# Mutating a nanobody against an ASPP2-like RA domain

The target is an apoptosis-stimulating of p53 protein 2 (ASPP2)-like RA domain-containing protein: MLNFDCRSMILTVYLSDGEQALTEVPITPETSCRDVVEFCKEPGESGCHLAEVWRGNERAIPFEHMMYEHLQKWGPRKQEVKFFLRHEDSPTESSDQGGCNSNPFAVCN

The starting binder is a nanobody (VHH): QGQLVESGGGLVQPGGSLRLSCADAGDTFRRYVMAWYRQAPGKERELVARIKNEKFIDYADFVKGRFTISRDNAKSTLYLQMNSLKPEDTAMYYCARAAIKSWNEEAFGYWGQGTRVTVSA

Structure prediction before any mutation:
């Protein structure tokens, strides 16, 4: 058996609001959010981003975030989080500028 | 009418090189994970390499460093550059395409007829 890579996870990304279409993306410590978006989108498509939804609250994940570390910061709560590929028509989606590295939905003062 | 057509197999001496190609006649090539599998006589079919794009490439442990998988989405063509070939690489090589947008091996639902590679020692 040559499965010694303990440094990977599988991320489920929903491709539509109905959650009927999904894909499974391998995540390593070197996988950025941009890499996940490129995996999930149609070739040549633009205006896509990855969103995380926790208890009805949706936030865009910055493209430069490293997803392995990002998921680990959710800890046990990551099982309650759903991830979606969104088609962004407008830059009105606020980025999280709170600066917290532990929980993307945490309020940082 | 097979949608996946492999080519580039042949007879080669140990240490030699071959480049396999797989043309996909369908319109959906670039949407899916593509893979090369091989099957030697008397053995089960096994994954050689798979690719979604340059950031998502995986090789079987036995071929890492010798083979390079690539794809050209404009030409709807999958490639396998095989270097430093060994007699144990002798097999029928198959192109596969995922039937859904998934990295999982169980997702491969479309297969070519294969191209034979013989490395004679």
């Amino acid at each position: 058996m040559l499965n010694f890579d303990c440094r990977s996870m599988i991320l489920t990304v929903y491709l539509s609001d109905g959650e009927q279409a999904l894909t499974e993306v391998p995540i390593t410590p070197e996988t950025s959010c941009r890499d996940v978006v490129e995996f999930c989108k149609e070739p040549g498509e633009s205006g896509c981003h990855l969103a995380e939804v926790w208890r009805g609250n949706e936030r865009a994940i910055p493209f430069e975030h490293m997803m392995y570390e990002h998921l680990q910061k959710w800890g046990p709560r990551k099982q309650e989080v759903k991830f979606f590929l969104r088609h962004e028509d407008s830059p009105t989606e606020s980025s999280d500028q709170g600066g917290c590295n532990s929980n993307p939905f945490a309020v940082c003062n | 009418q097979g949608q996946l057509v492999e080519s580039g197999g042949g007879l080669v001496q140990p240490g030699g090189s071959l480049r396999l190609s797989c043309a996909d006649a369908g319109d959906t090539f670039r949407r899916y994970v593509m893979a090369w599998y091989r099957q030697a006589p008397g053995k089960e079919r096994e994954l050689v390499a798979r690719i979604k794009n340059e950031k998502f490439i995986d090789y079987a442990d036995f071929v890492k460093g010798r083979f390079t998988i690539s794809r050209d989405n404009a030409k709807s063509t999958l490639y396998l550059q095989m270097n430093s070939l060994k007699p144990e690489d002798t097999a029928m090589y198959y192109c596969a395409r995922a039937a859904i947008k998934s990295w999982n091996e169980e997702a491969f639902g479309y297969w070519g007829q294969g191209t034979r590679v013989t490395v004679s020692a």

Residues are numbered sequentially along each chain, not by an antibody scheme. The site on the target spans strand residues Ile10 and Leu22 to Pro26, a helical stretch from Asp35 to Cys40, and loop residues including Thr31, Glu42 and Pro43. It mixes nonpolar surface with acidic side chains, and the nanobody meets it mainly through three loops, CDR1, CDR2 and CDR3. All structures here are computer models, and all effects on binding are predicted from them rather than measured.

Each variant is made from, and compared with, the best design so far, called the current lead.

## 1. R31Y

With R31Y in CDR1, the binder is predicted to bind the target less avidly. Binder Arg31 lies against target Glu42 and forms a salt bridge with it. Tyrosine has no positive charge to offer that carboxylate, a plausible reason for the decline, although the variant's pose is too uncertain to read. The starting design remains the current lead.

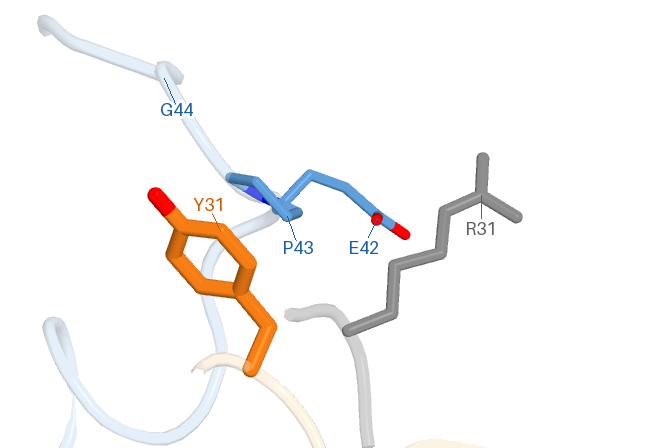
R31Y near target Glu42, Pro43 and Gly44, with the old side chain gray, the new one orange and target residues blue. These views use one predicted model apiece and draw its polar contacts as dashes; the discussion ignores those that don't recur across predictions.

## 2. F56A

A change is made in CDR2: F56A. The predicted outcome for binding is a steep decline. Binder Phe56 touches target Val25, Pro26, Thr31, Asp35 and Phe39, reaching from strand to helix. The variant has no reliable pose, but alanine's methyl group presumably leaves most of that space empty. Phe56 stays.

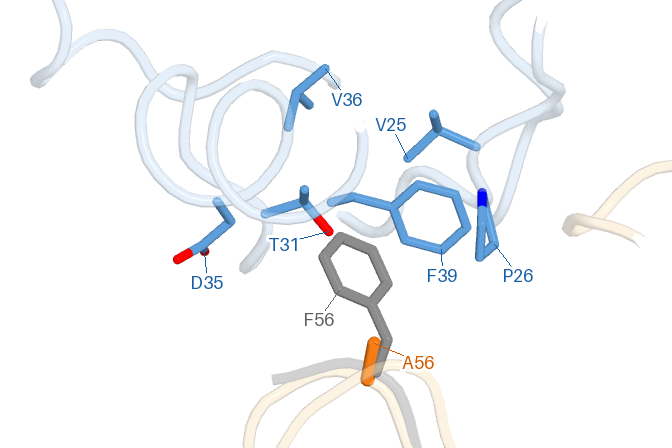
F56A, laid onto the earlier design's pose, among target Val25, Pro26, Thr31, Asp35 and Phe39.

## 3. K101Y

K101Y, in CDR3, is worth a look because it impairs predicted binding. Binder Lys101 hydrogen-bonds through its backbone to target Thr23 and pairs its charge with target Glu42. A rigid, neutral ring may fit poorly where a flexible, charged chain lies, but the model cannot place the variant with confidence. The mutation is dropped.

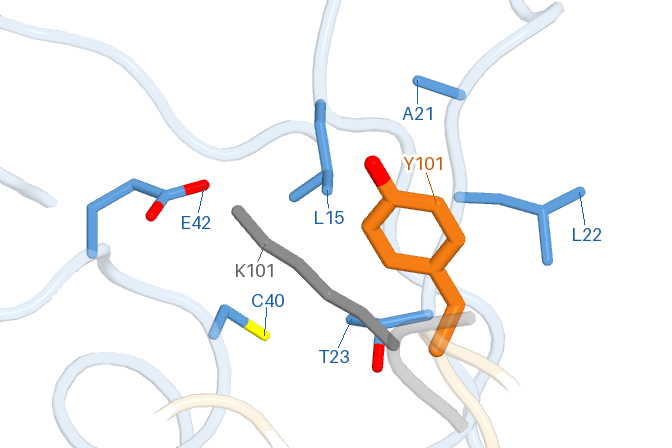
K101Y beside target Thr23, Cys40 and Glu42.

## 4. N104L

With N104L in CDR3, the binder is expected to bind far more avidly. Binder Asn104 only grazes target Glu24, whereas Leu104 rests against both Glu24 and Ile10. Leucine is similar in size to asparagine but nonpolar, so it probably suits Ile10 and the hydrocarbon part of Glu24 better.

The gain comes despite two losses: binder framework residue Asp61 leaves target Leu2, and binder Lys101 gives up its backbone bond to target Thr23. This variant becomes the current lead.

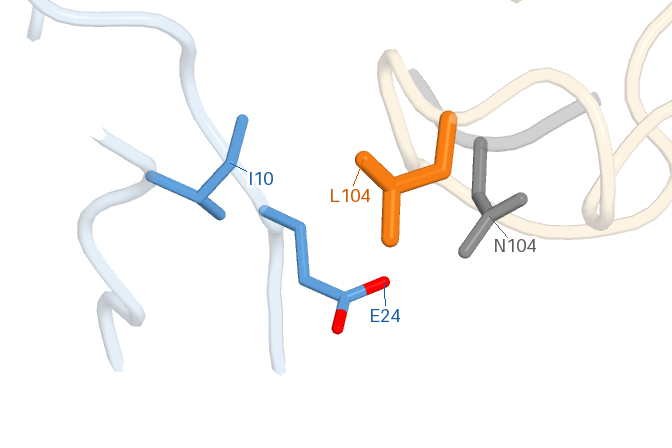
N104L beside target Ile10 and Glu24.

## 5. F56M

The next mutation is F56M, and the computed outcome is a large decline in binding. Methionine is hydrophobic, but it lacks the flat ring that binder Phe56 sets against target Val25, Pro26 and Phe39. No dependable pose emerges, so it is only an inference that shape matters here as well as hydrophobicity. The current lead is unchanged.

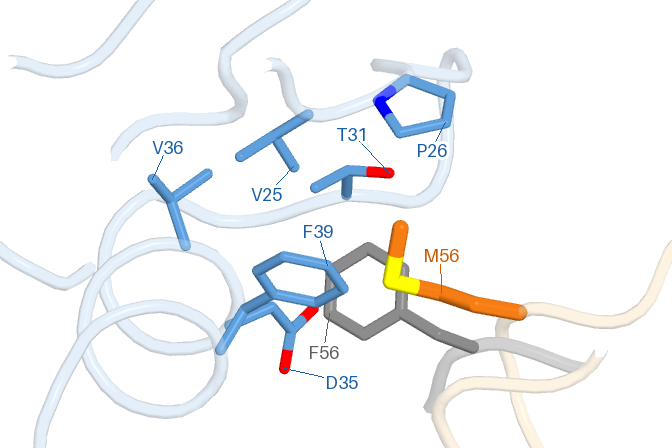
F56M among target Val25, Pro26, Thr31, Asp35 and Phe39.

## 6. F56H

F56H deserves a look because it severely impairs predicted binding. Histidine keeps a flat ring at this CDR2 position, but one smaller and more polar than phenylalanine's. Its contacts cannot be assigned reliably. Together with alanine and methionine, it suggests that the target surface between Val25 and Phe39 prefers a ring that is also nonpolar. Phe56 is kept.

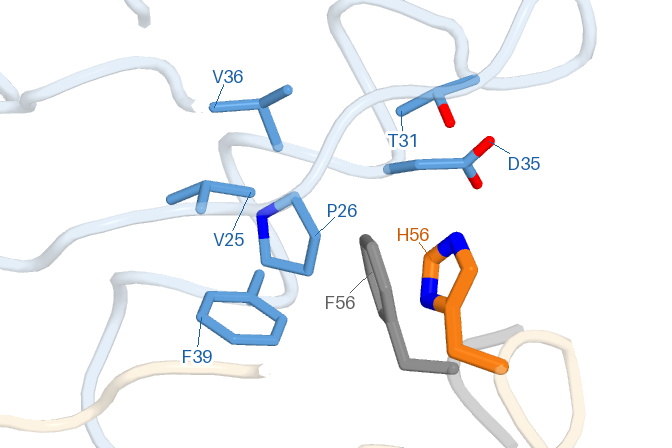
F56H among target Val25, Pro26, Thr31, Asp35 and Phe39.

## 7. R30L and K52F

With R30L in CDR1 and K52F in CDR2, the binder is predicted to bind more avidly. Binder Leu30 sits on target Pro43, as arginine does before it. Binder Lys52 touches target Phe39 and hydrogen-bonds to its backbone, while Phe52 trades that bond for packing against target Glu38 and Phe39.

Binder Lys101 also rearranges. It regains its backbone bond to target Thr23 and bonds to the backbones of target Phe39 and Lys41, while losing a bond to the Cys40 backbone and its salt bridge with Glu42. Better nonpolar coverage of the helix may explain the gain, but neither mutation can be credited alone. Both join N104L in the current lead.

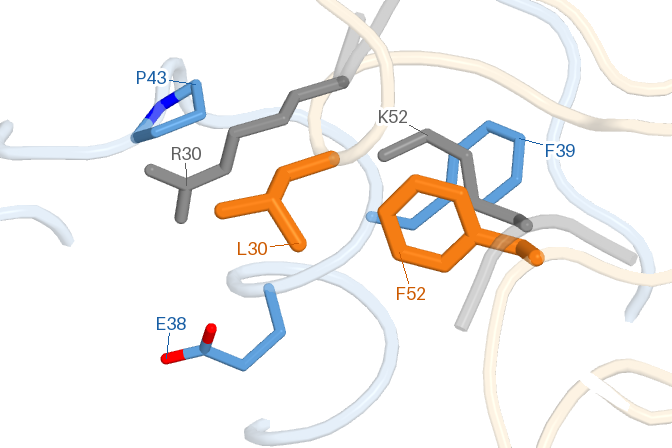
K52F and R30L with target Glu38, Phe39 and Pro43.

## 8. F52L and L104S

Two changes are made: F52L in CDR2 and L104S in CDR3. The result is a sharp fall in predicted binding. The binder loses both the ring that covers target Glu38 and Phe39 and the leucine that meets target Ile10 and Glu24. Reduced nonpolar contact is a likely cause, but the pose is uncertain and this variant cannot separate the two effects. Neither mutation is kept.

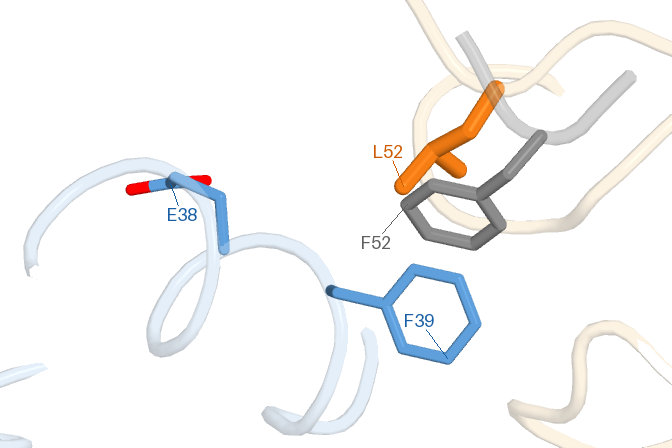
F52L beside target Glu38 and Phe39.

## 9. K101S and L104R

The CDR3 pair K101S and L104R merits attention because it greatly weakens modelled binding. Binder Ser101 still touches target Cys40 but lacks Lys101's hydrogen bonds to target Thr23, Phe39 and Lys41. Binder Arg104 loses target Ile10 and merely brushes Glu24, despite their opposite charges.

The binder also shifts, breaking its Arg31 salt bridge to target Glu42 and the hydrogen bonds from its Ser102 and Trp103 to target Glu24. One or both of the replaced residues may help hold it in position. The current lead stands.

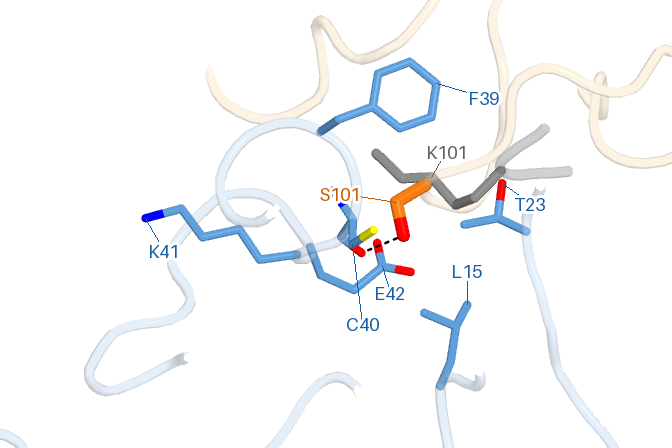
K101S with target Thr23, Phe39, Cys40, Lys41 and Glu42.

## 10. S102L

With S102L in CDR3, the binder is expected to bind far less avidly. Binder Ser102 hydrogen-bonds to target Glu24, whereas Leu102 lies against Thr23 and Glu24. Its neighbours in the binder pay for this: Lys101 loses its bond to the target Phe39 backbone, Trp103 its backbone-to-backbone bond with target Glu24, and Leu104 its contact with Glu24. The extra bulk seems to disturb the loop's fit along the strand, so Ser102 stays.

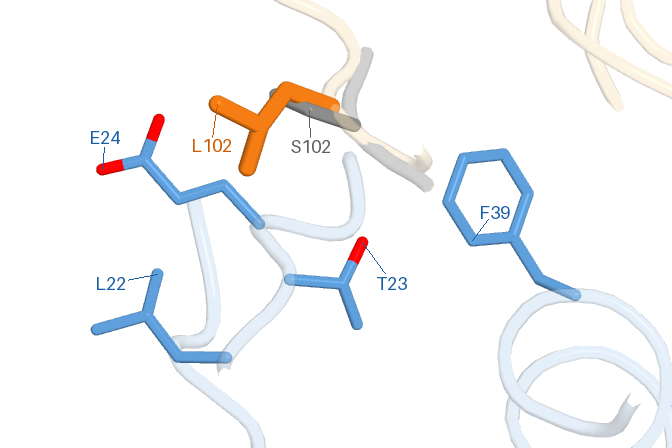
S102L with target Leu22, Thr23, Glu24 and Phe39.

## 11. L30I and S102R

The binder receives L30I in CDR1 and S102R in CDR3. The predicted outcome is a large decline in binding. Binder Ile30 keeps leucine's contact with target Pro43. Binder Arg102 loses serine's hydrogen bond and only skims target Leu22, Thr23 and Glu24. Given the S102L result, a bulky residue at 102 is the likelier cause, though it is not isolated here. Both mutations are discarded.

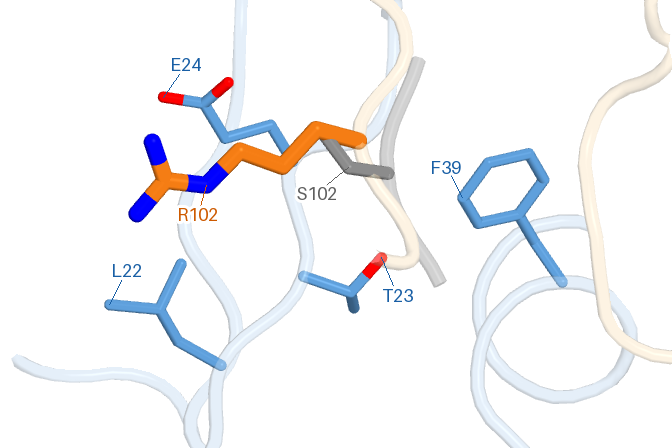
S102R with target Leu22, Thr23, Glu24 and Phe39.

## 12. F56W

F56W is worth examining because it strongly impairs computed binding. Binder Trp56 touches the same target residues as Phe56: Val25, Pro26, Thr31, Asp35 and Phe39. The contacts therefore do not explain the loss. The larger double ring may fit less comfortably, which would agree with the other substitutions here in pointing to a close match for phenylalanine's size, shape and nonpolarity. The current lead keeps Phe56.

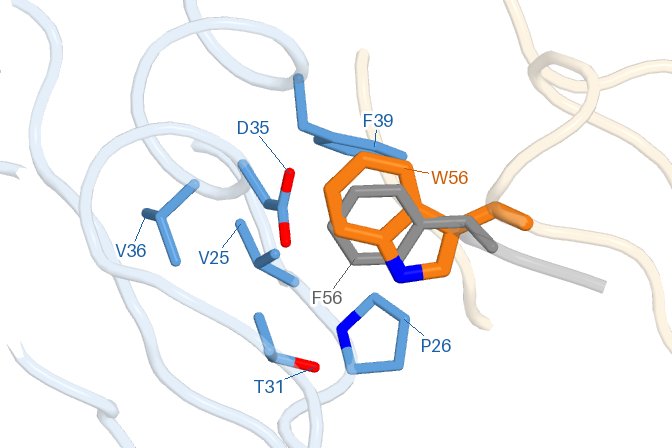
F56W among target Val25, Pro26, Thr31, Asp35 and Phe39.

## 13. L104S

With L104S alone, the binder is predicted to bind less avidly. Binder Leu104 covers target Ile10 and Glu24, but Ser104 makes no lasting contact. As in variant 9, the binder moves, losing the Arg31 salt bridge to target Glu42 and the Ser102 and Trp103 bonds to target Glu24. Leucine thus appears to steady the wider interface, and it is retained.

The decline is milder than in variant 8, suggesting that F52L adds its own cost there.

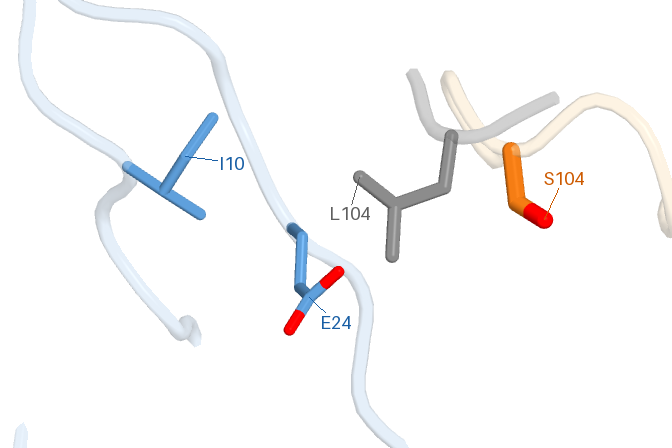
L104S beside target Ile10 and Glu24.

## 14. I100R

A change is made in CDR3: I100R. The predicted outcome for binding is an improvement. Binder Ile100 has no consistent partner on the target, while Arg100 forms a salt bridge with target Glu24. The same side chain makes only glancing contact with Glu24 in the variants carrying it at 102 or 104. Position 100 probably offers a better approach to the carboxylate, and it has no existing contact to sacrifice. I100R enters the current lead.

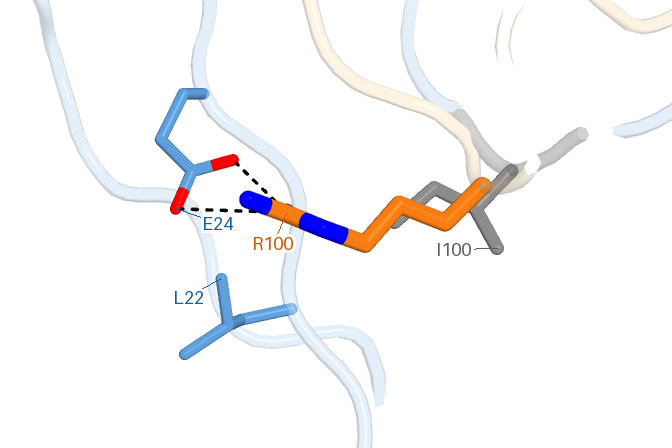
I100R beside target Leu22 and Glu24.

## 15. F52A

F52A, in CDR2, repays a look because it weakens predicted binding. Binder Ala52 still reaches target Phe39 but loses phenylalanine's contact with Glu38. This single mutation supports the idea that the ring helps by covering more of the helix, though it does not show how much of variant 7's gain belongs to K52F. Phe52 stays.

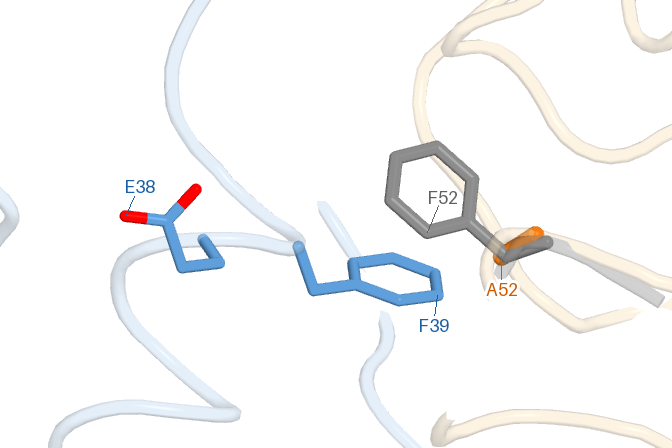
F52A beside target Glu38 and Phe39.

## 16. L30S and Y59F

With L30S in CDR1 and Y59F in CDR2, the binder is expected to bind about as before. Binder Ser30 only brushes target Pro43, where leucine rests against it. Binder Tyr59 has no stable contact, and Phe59 scarcely reaches target Asn3. Either both mutations matter little or their effects cancel. Neither is adopted.

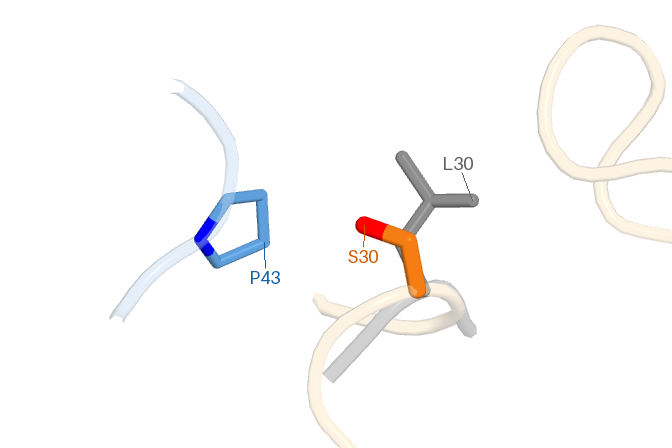
L30S beside target Pro43.

## 17. Y59F

Y59F is now made by itself, and predicted binding is essentially unchanged. Binder Phe59 grazes target Met1, and the tyrosine it replaces has no regular contact to lose. This implies that L30S is also close to neutral in variant 16, so leucine's contact with target Pro43 probably contributes little. The current lead is kept.

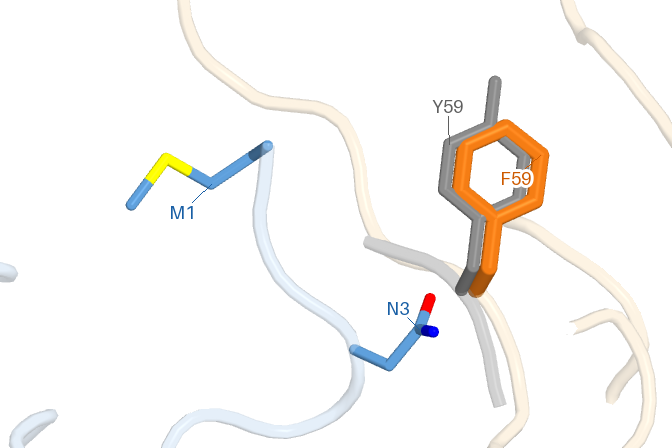
Y59F near target Met1 and Asn3.

## The best design and what the target wants

The best design overall is variant 14, carrying R30L, K52F, I100R and N104L: QGQLVESGGGLVQPGGSLRLSCADAGDTFLRYVMAWYRQAPGKERELVARIFNEKFIDYADFVKGRFTISRDNAKSTLYLQMNSLKPEDTAMYYCARAARKSWLEEAFGYWGQGTRVTVSA

It is predicted to bind far better than the starting design, and its interface is modelled with confidence.

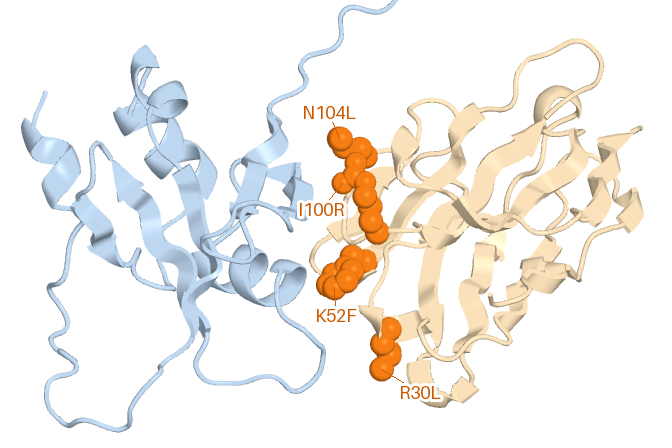
The whole final complex, with the target pale blue, the binder pale orange and the side chains that differ from the start as orange spheres.

The predictions favor well-fitted nonpolar side chains at three binder positions. Position 56 needs phenylalanine between the target's strand and helix, since alanine, methionine, histidine and tryptophan all fare far worse. Phenylalanine at 52 covers target Glu38 and Phe39, and leucine at 104 covers target Ile10 and Glu24. Binder Val33 and Trp103 also lie against target Phe39, though neither is tested by mutation.

Around these, the predictions favor precisely placed polar groups. Binder Arg31 pairs with target Glu42, while binder Arg100, Ser102 and the Trp103 backbone all engage target Glu24. Lysine is preferred at 101, where it bonds through its backbone to target Thr23 and rests on Cys40. Binder positions 30 and 59 appear more tolerant.

The models argue against shrinking the side chains at 52 or 104, putting tyrosine at 31 or 101, and adding bulk at 102. They also caution against adding positive charge simply because the site is acidic: arginine is favored where it can form a salt bridge without displacing a residue that already fits.